Client: The target is 6,7-dimethyl-8-ribityllumazine synthase from a Bacteroidia bacterium.

Target sequence: MAYRRSAKNSPKAATAANTAGCTIGIVTAGWHSDVTDKLLAGALETLKESGFTSSSVIIRKVPGSFEIPAAASWLIHKHAPGAVICLGCIIRGETPHFDFIAQAVSMGIMKLNLKYNIPVIFGVLTTNTVRQALERSGGKAGNKGTEAASAALEMLKLKESI

Starting minibinder: RRRRRREDDDEIDDELSKAAYELFILMDDNEKNDGPYAKKLRKKAKEYFSKFLSSPFSDLEDKYKLLDELKEIIEELKKQ

Structure prediction before any mutation:
Amino acid sequence: MAYRRSAKNSPKAATAANTAGCTIGIVTAGWHSDVTDKLLAGALETLKESGFTSSSVIIRKVPGSFEIPAAASWLIHKHAPGAVICLGCIIRGETPHFDFIAQAVSMGIMKLNLKYNIPVIFGVLTTNTVRQALERSGGKAGNKGTEAASAALEMLKLKESI
Amino acid sequence: RRRRRREDDDEIDDELSKAAYELFILMDDNEKNDGPYAKKLRKKAKEYFSKFLSSPFSDLEDKYKLLDELKEIIEELKKQ
């Protein structure tokens, strides 16, 4: 038998504009806004194409990527989203502590997945140069924000079927 | 300065987020409209969306002013 959403997630129980039947949180970092604003645009476009409306998407900005895990945790407690997309940019050579910050952020986000039992997606670019980050935020190498939003949606589907 | 003040701040931030995403949706839906007024509106919309992103810790009065400005542009884009 094919797996299906529960009756509580049927079109008649959910709003017609939201295919996942849940709210999506987005935490985006302000450091390197020329990159992170493009990541955000990619994520928002992906959510729009999947039917999410303004009432089902919550956007919050933090100063930098190190603040992402805390803000994601606060967003989860306040709004009980079905998933959180974390967007950021950490460039080697911009900070003497690149590896420390990147590891702390990635570990913090990974722990939120297990602690809150929802997808919390690592959409944080960790590159050697700003040019490499721009290439991955709507340039030649795609858009990490788009990929992060797609991953959030795929994880929501997996959680329903697994 | 206690629960009441924080609750008001939380409500405006939620309203700003909803307005900002609605504005994004409308900018995207209006992308191919080549009319000069539509182009001017989309440029203005991009500026205010960026203002939302750039000023997360604005005082309460500035947040309400931004919300009013976002709603105004939203209504103009809906007419296009």

Consultant: Every structure and binding effect here comes from computational prediction, not measurement.

Client: Would the binder's Asp28Trp variant outcompete the starting design?

Consultant: No, it is predicted to lose. Asp28, in the binder's first helix, forms a salt bridge with target Lys48, despite lying near the acidic Glu45 and Glu49. Tryptophan cannot make that bridge, which may explain the loss, though the variant has no reliable pose.

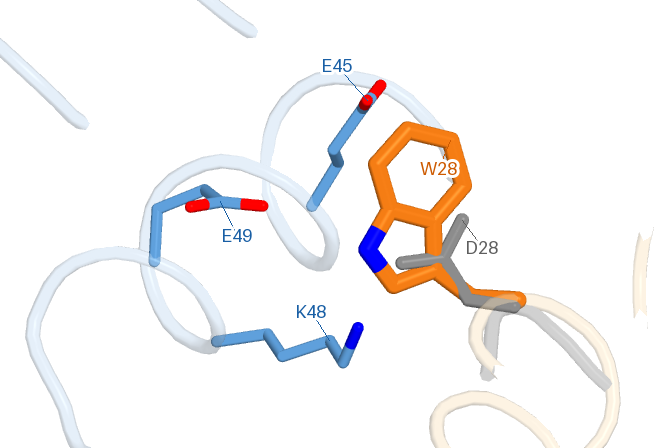
Asp28Trp overlaid on the earlier pose near target Glu45, Lys48 and Glu49, with the old side chain gray, the new orange and target residues blue. These views use one predicted model apiece and draw its polar contacts as dashes; the text counts only contacts that most of the models share.

Client: What is your verdict on Leu53Val: a help, a hindrance or neither?

Consultant: A large predicted help, making this the running best. In the second helix, leucine touches target Leu40 and Lys61, whereas valine rests against Ser33, Thr36 and Asp37. Binder Asp13 and Ser17 also gain contacts with target Arg60 and Ile59, so the shorter side chain may let the binder seat better.

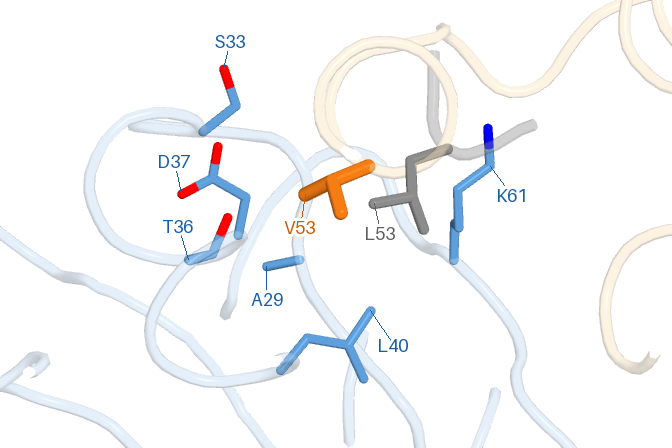
Leu53Val with target Ser33, Thr36, Asp37, Leu40 and Lys61.

Client: Is binding preserved in the Asp29Phe/Leu66Gly variant?

Consultant: No, predicted binding falls sharply. Asp29's salt bridge to target Lys48 gives way to a glancing contact, and the binder shifts. Position 66 has no lasting target contact, but glycine could destabilize the third helix. Either mutation could be responsible.

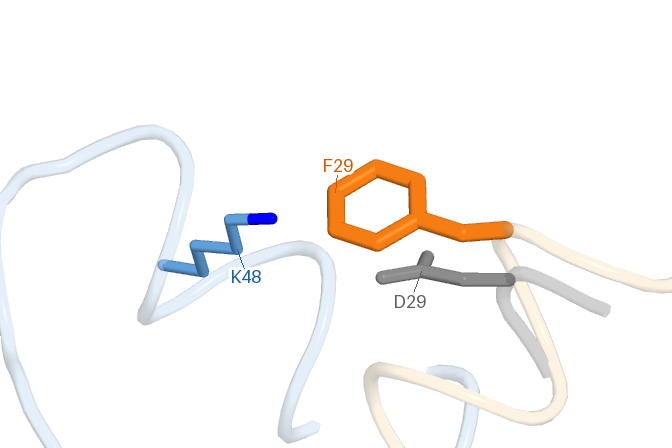
Asp29Phe beside target Lys48, with the old binder overlaid on the new pose.

Client: What happens when the binder carries Asp14Ser/Asp28Ala?

Consultant: Predicted binding deteriorates greatly, and the model cannot place the binder with confidence. These first-helix aspartates pair with target Arg60 and Lys48 respectively. Losing both charges is a plausible cause, though their shares cannot be separated.

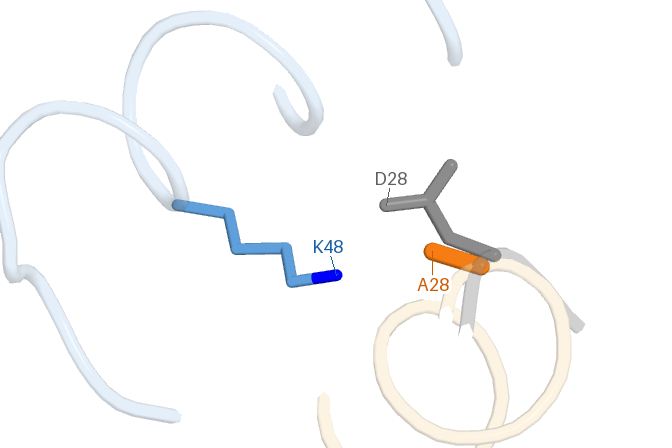
Asp28Ala overlaid on the earlier pose beside target Lys48.

Client: Sort Asp28Trp/Ser50Arg into a bin: stronger binder, weaker binder or no change.

Consultant: Much weaker, by prediction. Trp28 lies against target Glu45 and Lys48 without the salt bridge. In the second helix, Arg50 replaces serine's hydrogen bond to target Asp37 with a salt bridge and touches Asp34. That new pairing does not rescue a mutation already unfavorable alone in the starting design.

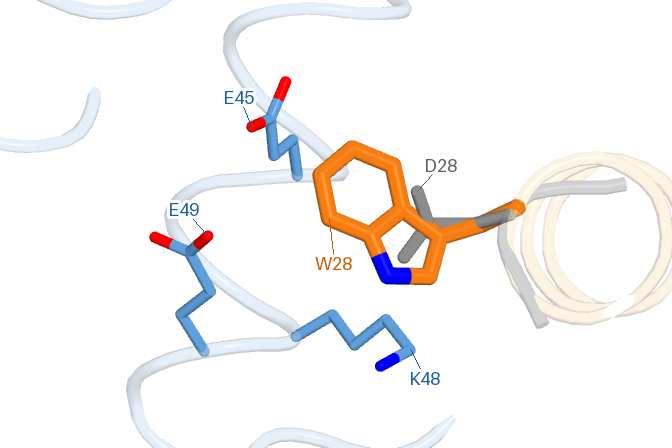
Asp28Trp with target Glu45, Lys48 and Glu49.

Client: Would Phe24His/Ile25Val outcompete the running best?

Consultant: Plausibly not; the predictions look evenly matched. His24 keeps phenylalanine's contacts with target Ala41, Leu44 and Glu45 and adds hydrogen bonding to Glu45. Val25 touches target Lys48 as isoleucine does. Binder Tyr21 loses some contacts, perhaps offsetting any gain. The running best stays.

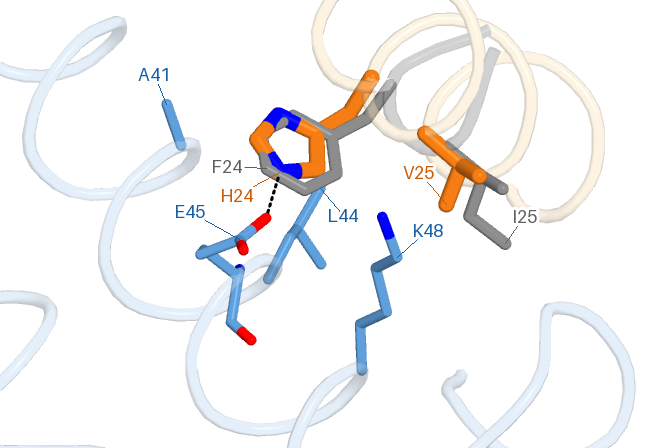
Phe24His/Ile25Val with target Ala41, Leu44, Glu45 and Lys48.

Client: Does Pro56Gln help, hinder or do neither?

Consultant: It hinders, in the prediction. This loop proline only grazes target Lys61. Glutamine reaches target Pro63, and binder Ser55 gains a hydrogen bond to Lys61, so the contacts do not explain the loss. Proline's rigidity may help shape the loop.

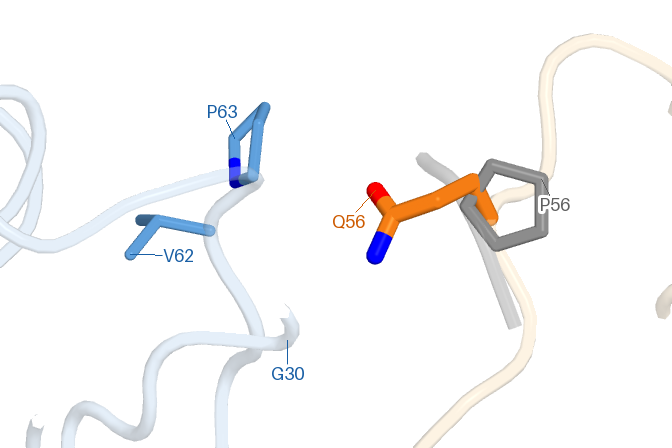
Pro56Gln near target Gly30, Val62 and Pro63.

Client: Does the Asp13Glu variant preserve binding?

Consultant: Yes, predicted binding is essentially preserved. Either first-helix residue leans on target Arg60 and makes a backbone hydrogen bond with it, which probably depends little on side-chain length. Binder Pro56 gains contacts with target Lys61 and Val62 without clear benefit, so Asp13 stays.

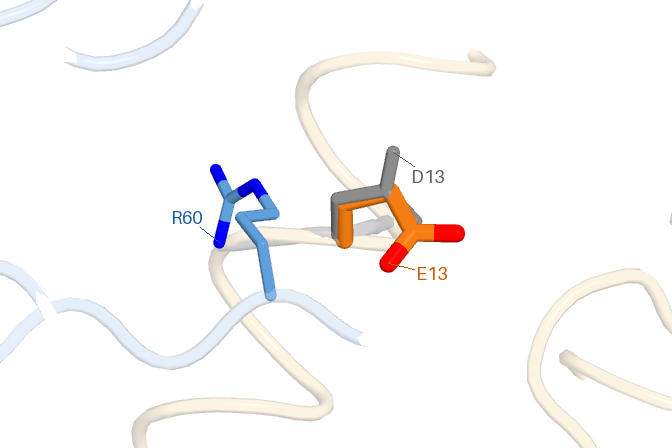
Asp13Glu beside target Arg60.

Client: What happens to binding with Phe24Val/Phe49Tyr?

Consultant: It is predicted to deteriorate badly, with no dependable pose. The two phenylalanines, from neighboring binder helices, together cover target Leu40, Ala41 and Leu44. Valine may leave a gap, and tyrosine may push a hydroxyl into a nonpolar patch, but neither is isolated here.

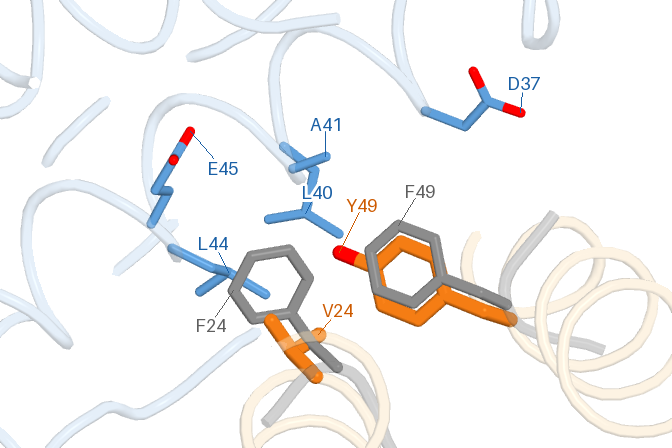
Phe24Val/Phe49Tyr overlaid on the earlier pose near target Asp37, Leu40, Ala41, Leu44 and Glu45.

Client: Where does Ser50Lys/Val53Ser belong: stronger, weaker or unchanged?

Consultant: Far weaker, as modelled, and its placement is uncertain. Ser50 hydrogen-bonds to target Asp37, while Val53 fits against Ser33, Thr36 and Asp37. Lysine may be too long despite its complementary charge, and serine lacks valine's nonpolar bulk. Either could matter.

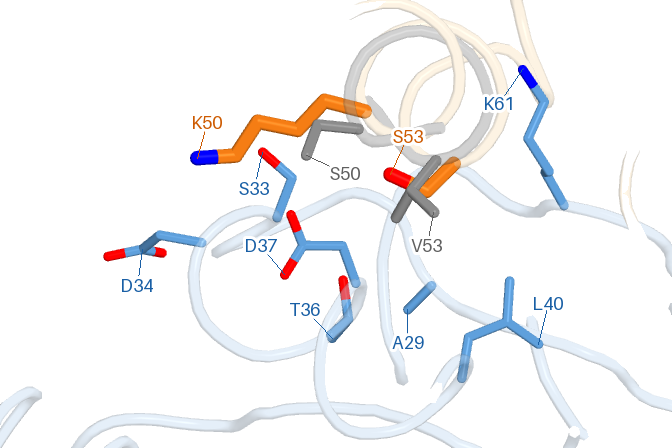
Ser50Lys/Val53Ser overlaid on the earlier pose near target Ser33, Asp34, Thr36 and Asp37.

Client: Would Tyr21Phe beat the running best?

Consultant: Yes, it is predicted to, and it becomes the running best. This first-helix ring sits among target Leu44, Phe52, Thr53, Ser54 and Val57. Phenylalanine gives up tyrosine's hydrogen bonds to the backbone of target Lys48 and Phe52, but keeps the packing and extends it to Lys48. Those bonds may not repay the cost of taking a hydroxyl out of water.

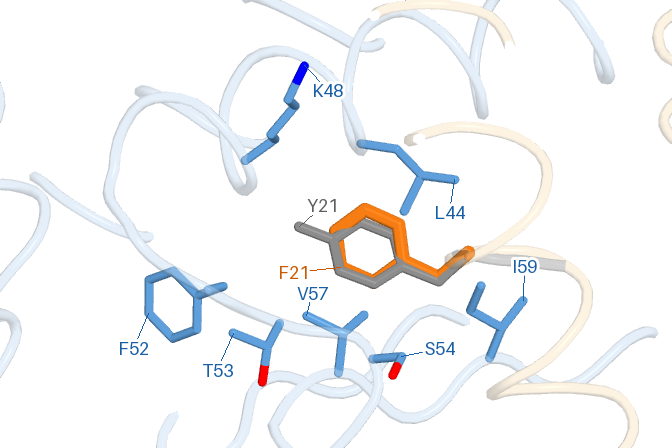
Tyr21Phe among target Leu44, Lys48, Phe52, Thr53, Ser54 and Val57.

Client: Your verdict on Lys18Phe: help, hindrance or neither?

Consultant: A major predicted hindrance. Lys18, in the first helix, rests against Ser54 in a target loop. A rigid, nonpolar ring may suit this polar spot less than flexible lysine, but without a trustworthy pose that remains a guess.

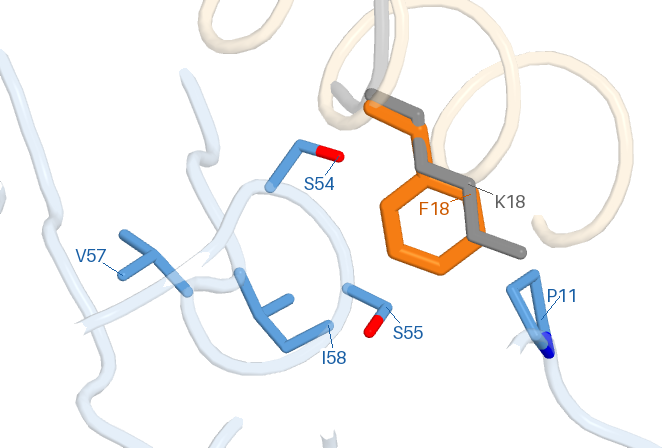
Lys18Phe near target Ser54, Ser55, Val57 and Ile58.

Client: Is binding preserved with Ala20Thr/Glu22Asp?

Consultant: Preserved and improved, the model predicts, so both first-helix mutations enter the running best. Thr20, like alanine, only brushes target Ile59. Asp22 hydrogen-bonds to target Ser54, which glutamate hardly reaches, and binder Ser50 settles against target Asp37. The new bond is a possible reason, but neither mutation can take sole credit.

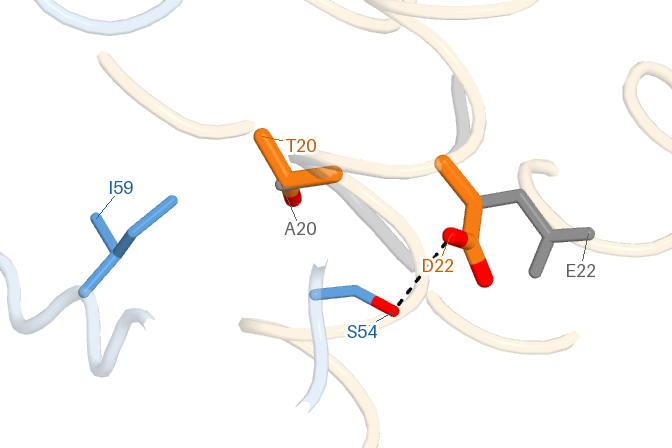
Ala20Thr/Glu22Asp with target Ser54 and Ile59.

Client: How does binding respond to Asp28Met/Phe49Met?

Consultant: It worsens greatly in the prediction. Met28 touches target Ala41 and Glu45, giving up the Lys48 salt bridge. Met49 leaves phenylalanine's seat on target Asp37, Leu40, Ala41 and Leu44 and just skims Lys61. Both losses could contribute.

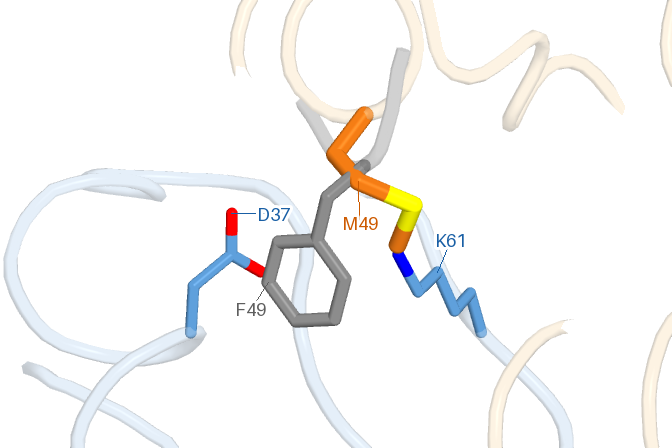
Phe49Met with target Asp37 and Lys61, the old binder overlaid on the new pose.

Client: Which bin for Phe49Met/Tyr64Leu: stronger, weaker or no change?

Consultant: A much weaker predicted binder. Met49 holds no persistent target contact, and binder Phe21 loses its packing against target Lys48 and Phe52. Position 64, in the third helix, stays off the interface. Both Met49 variants lose the ring's contacts, suggesting the ring matters, though Leu64 could also disturb the fold.

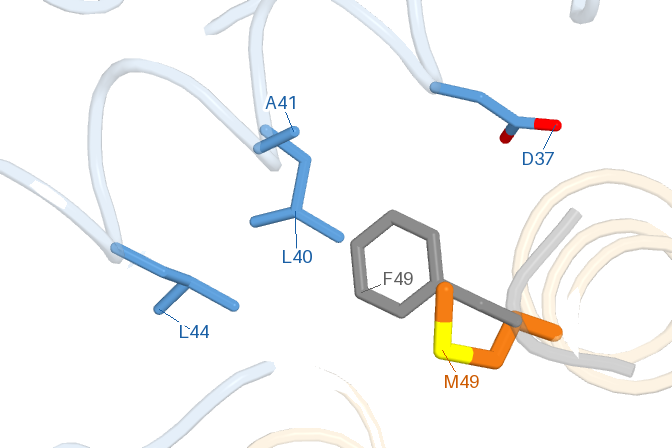
Phe49Met with target Asp37, Leu40, Ala41 and Leu44.

Client: Would Asp10Glu/Asp13Glu outcompete the running best?

Consultant: Plausibly not; they are predicted to be about level. Glu10 keeps the salt bridge to target Lys78, and Glu13 keeps the contacts with target Arg60. This end of the first helix seems to accept either acid, and the aspartates stay.

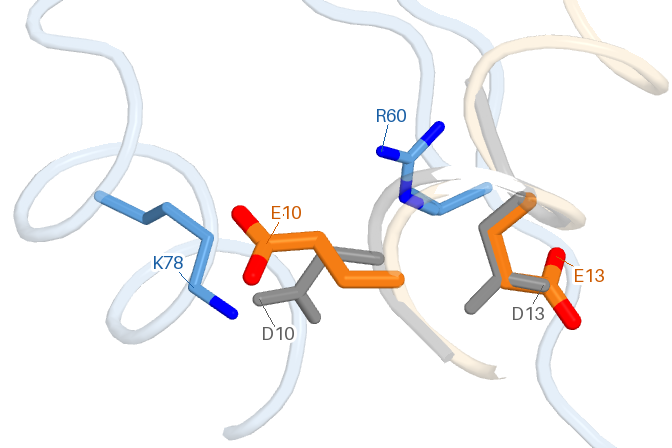
Asp10Glu/Asp13Glu with target Arg60 and Lys78.

Client: Which design is best overall?

Consultant: The one carrying Ala20Thr/Tyr21Phe/Glu22Asp/Leu53Val, predicted to bind far better than the start, with a confidently modelled interface.

Its sequence: RRRRRREDDDEIDDELSKATFDLFILMDDNEKNDGPYAKKLRKKAKEYFSKFVSSPFSDLEDKYKLLDELKEIIEELKKQ

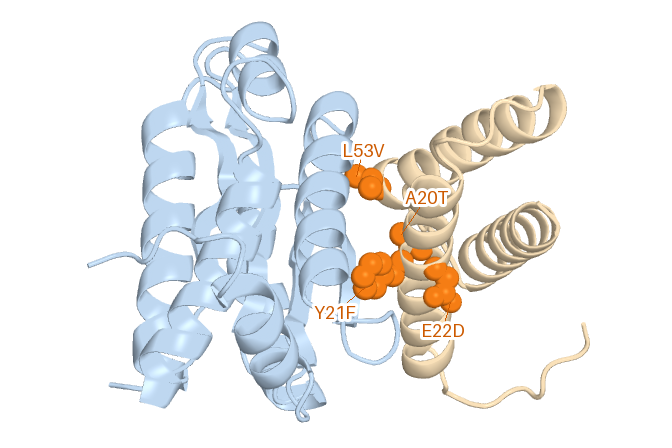
The whole final complex, target pale blue and binder pale orange, with side chains that differ from the start as orange spheres.

Client: So what does this target want from a binder?

Consultant: The predictions favor rings at binder positions 21, 24 and 49, covering the target helix around Leu40, Ala41 and Leu44 and the adjoining loop. Phenylalanine suits all three, and histidine is tolerated at 24 alongside Val25. At 53, compact valine is strongly favored over leucine, against target Ser33, Thr36 and Asp37.

Around that core, they favor binder acids facing target bases: 10 with Lys78, 14 with Arg60, and 28 and 29 with Lys48. Small polar residues supply hydrogen bonds: binder Ser17 to the target strand at Ile59, Ser50 to target Asp37, and Asp22, which arrives with Thr20, to target Ser54.

They argue against tryptophan at binder position 28, phenylalanine at 18 and glutamine at 56. On evidence from paired mutations only, they also discourage neutralizing the acids at 14 or 29, replacing Phe49, putting valine at 24 or serine at 53, and placing long basic side chains at 50.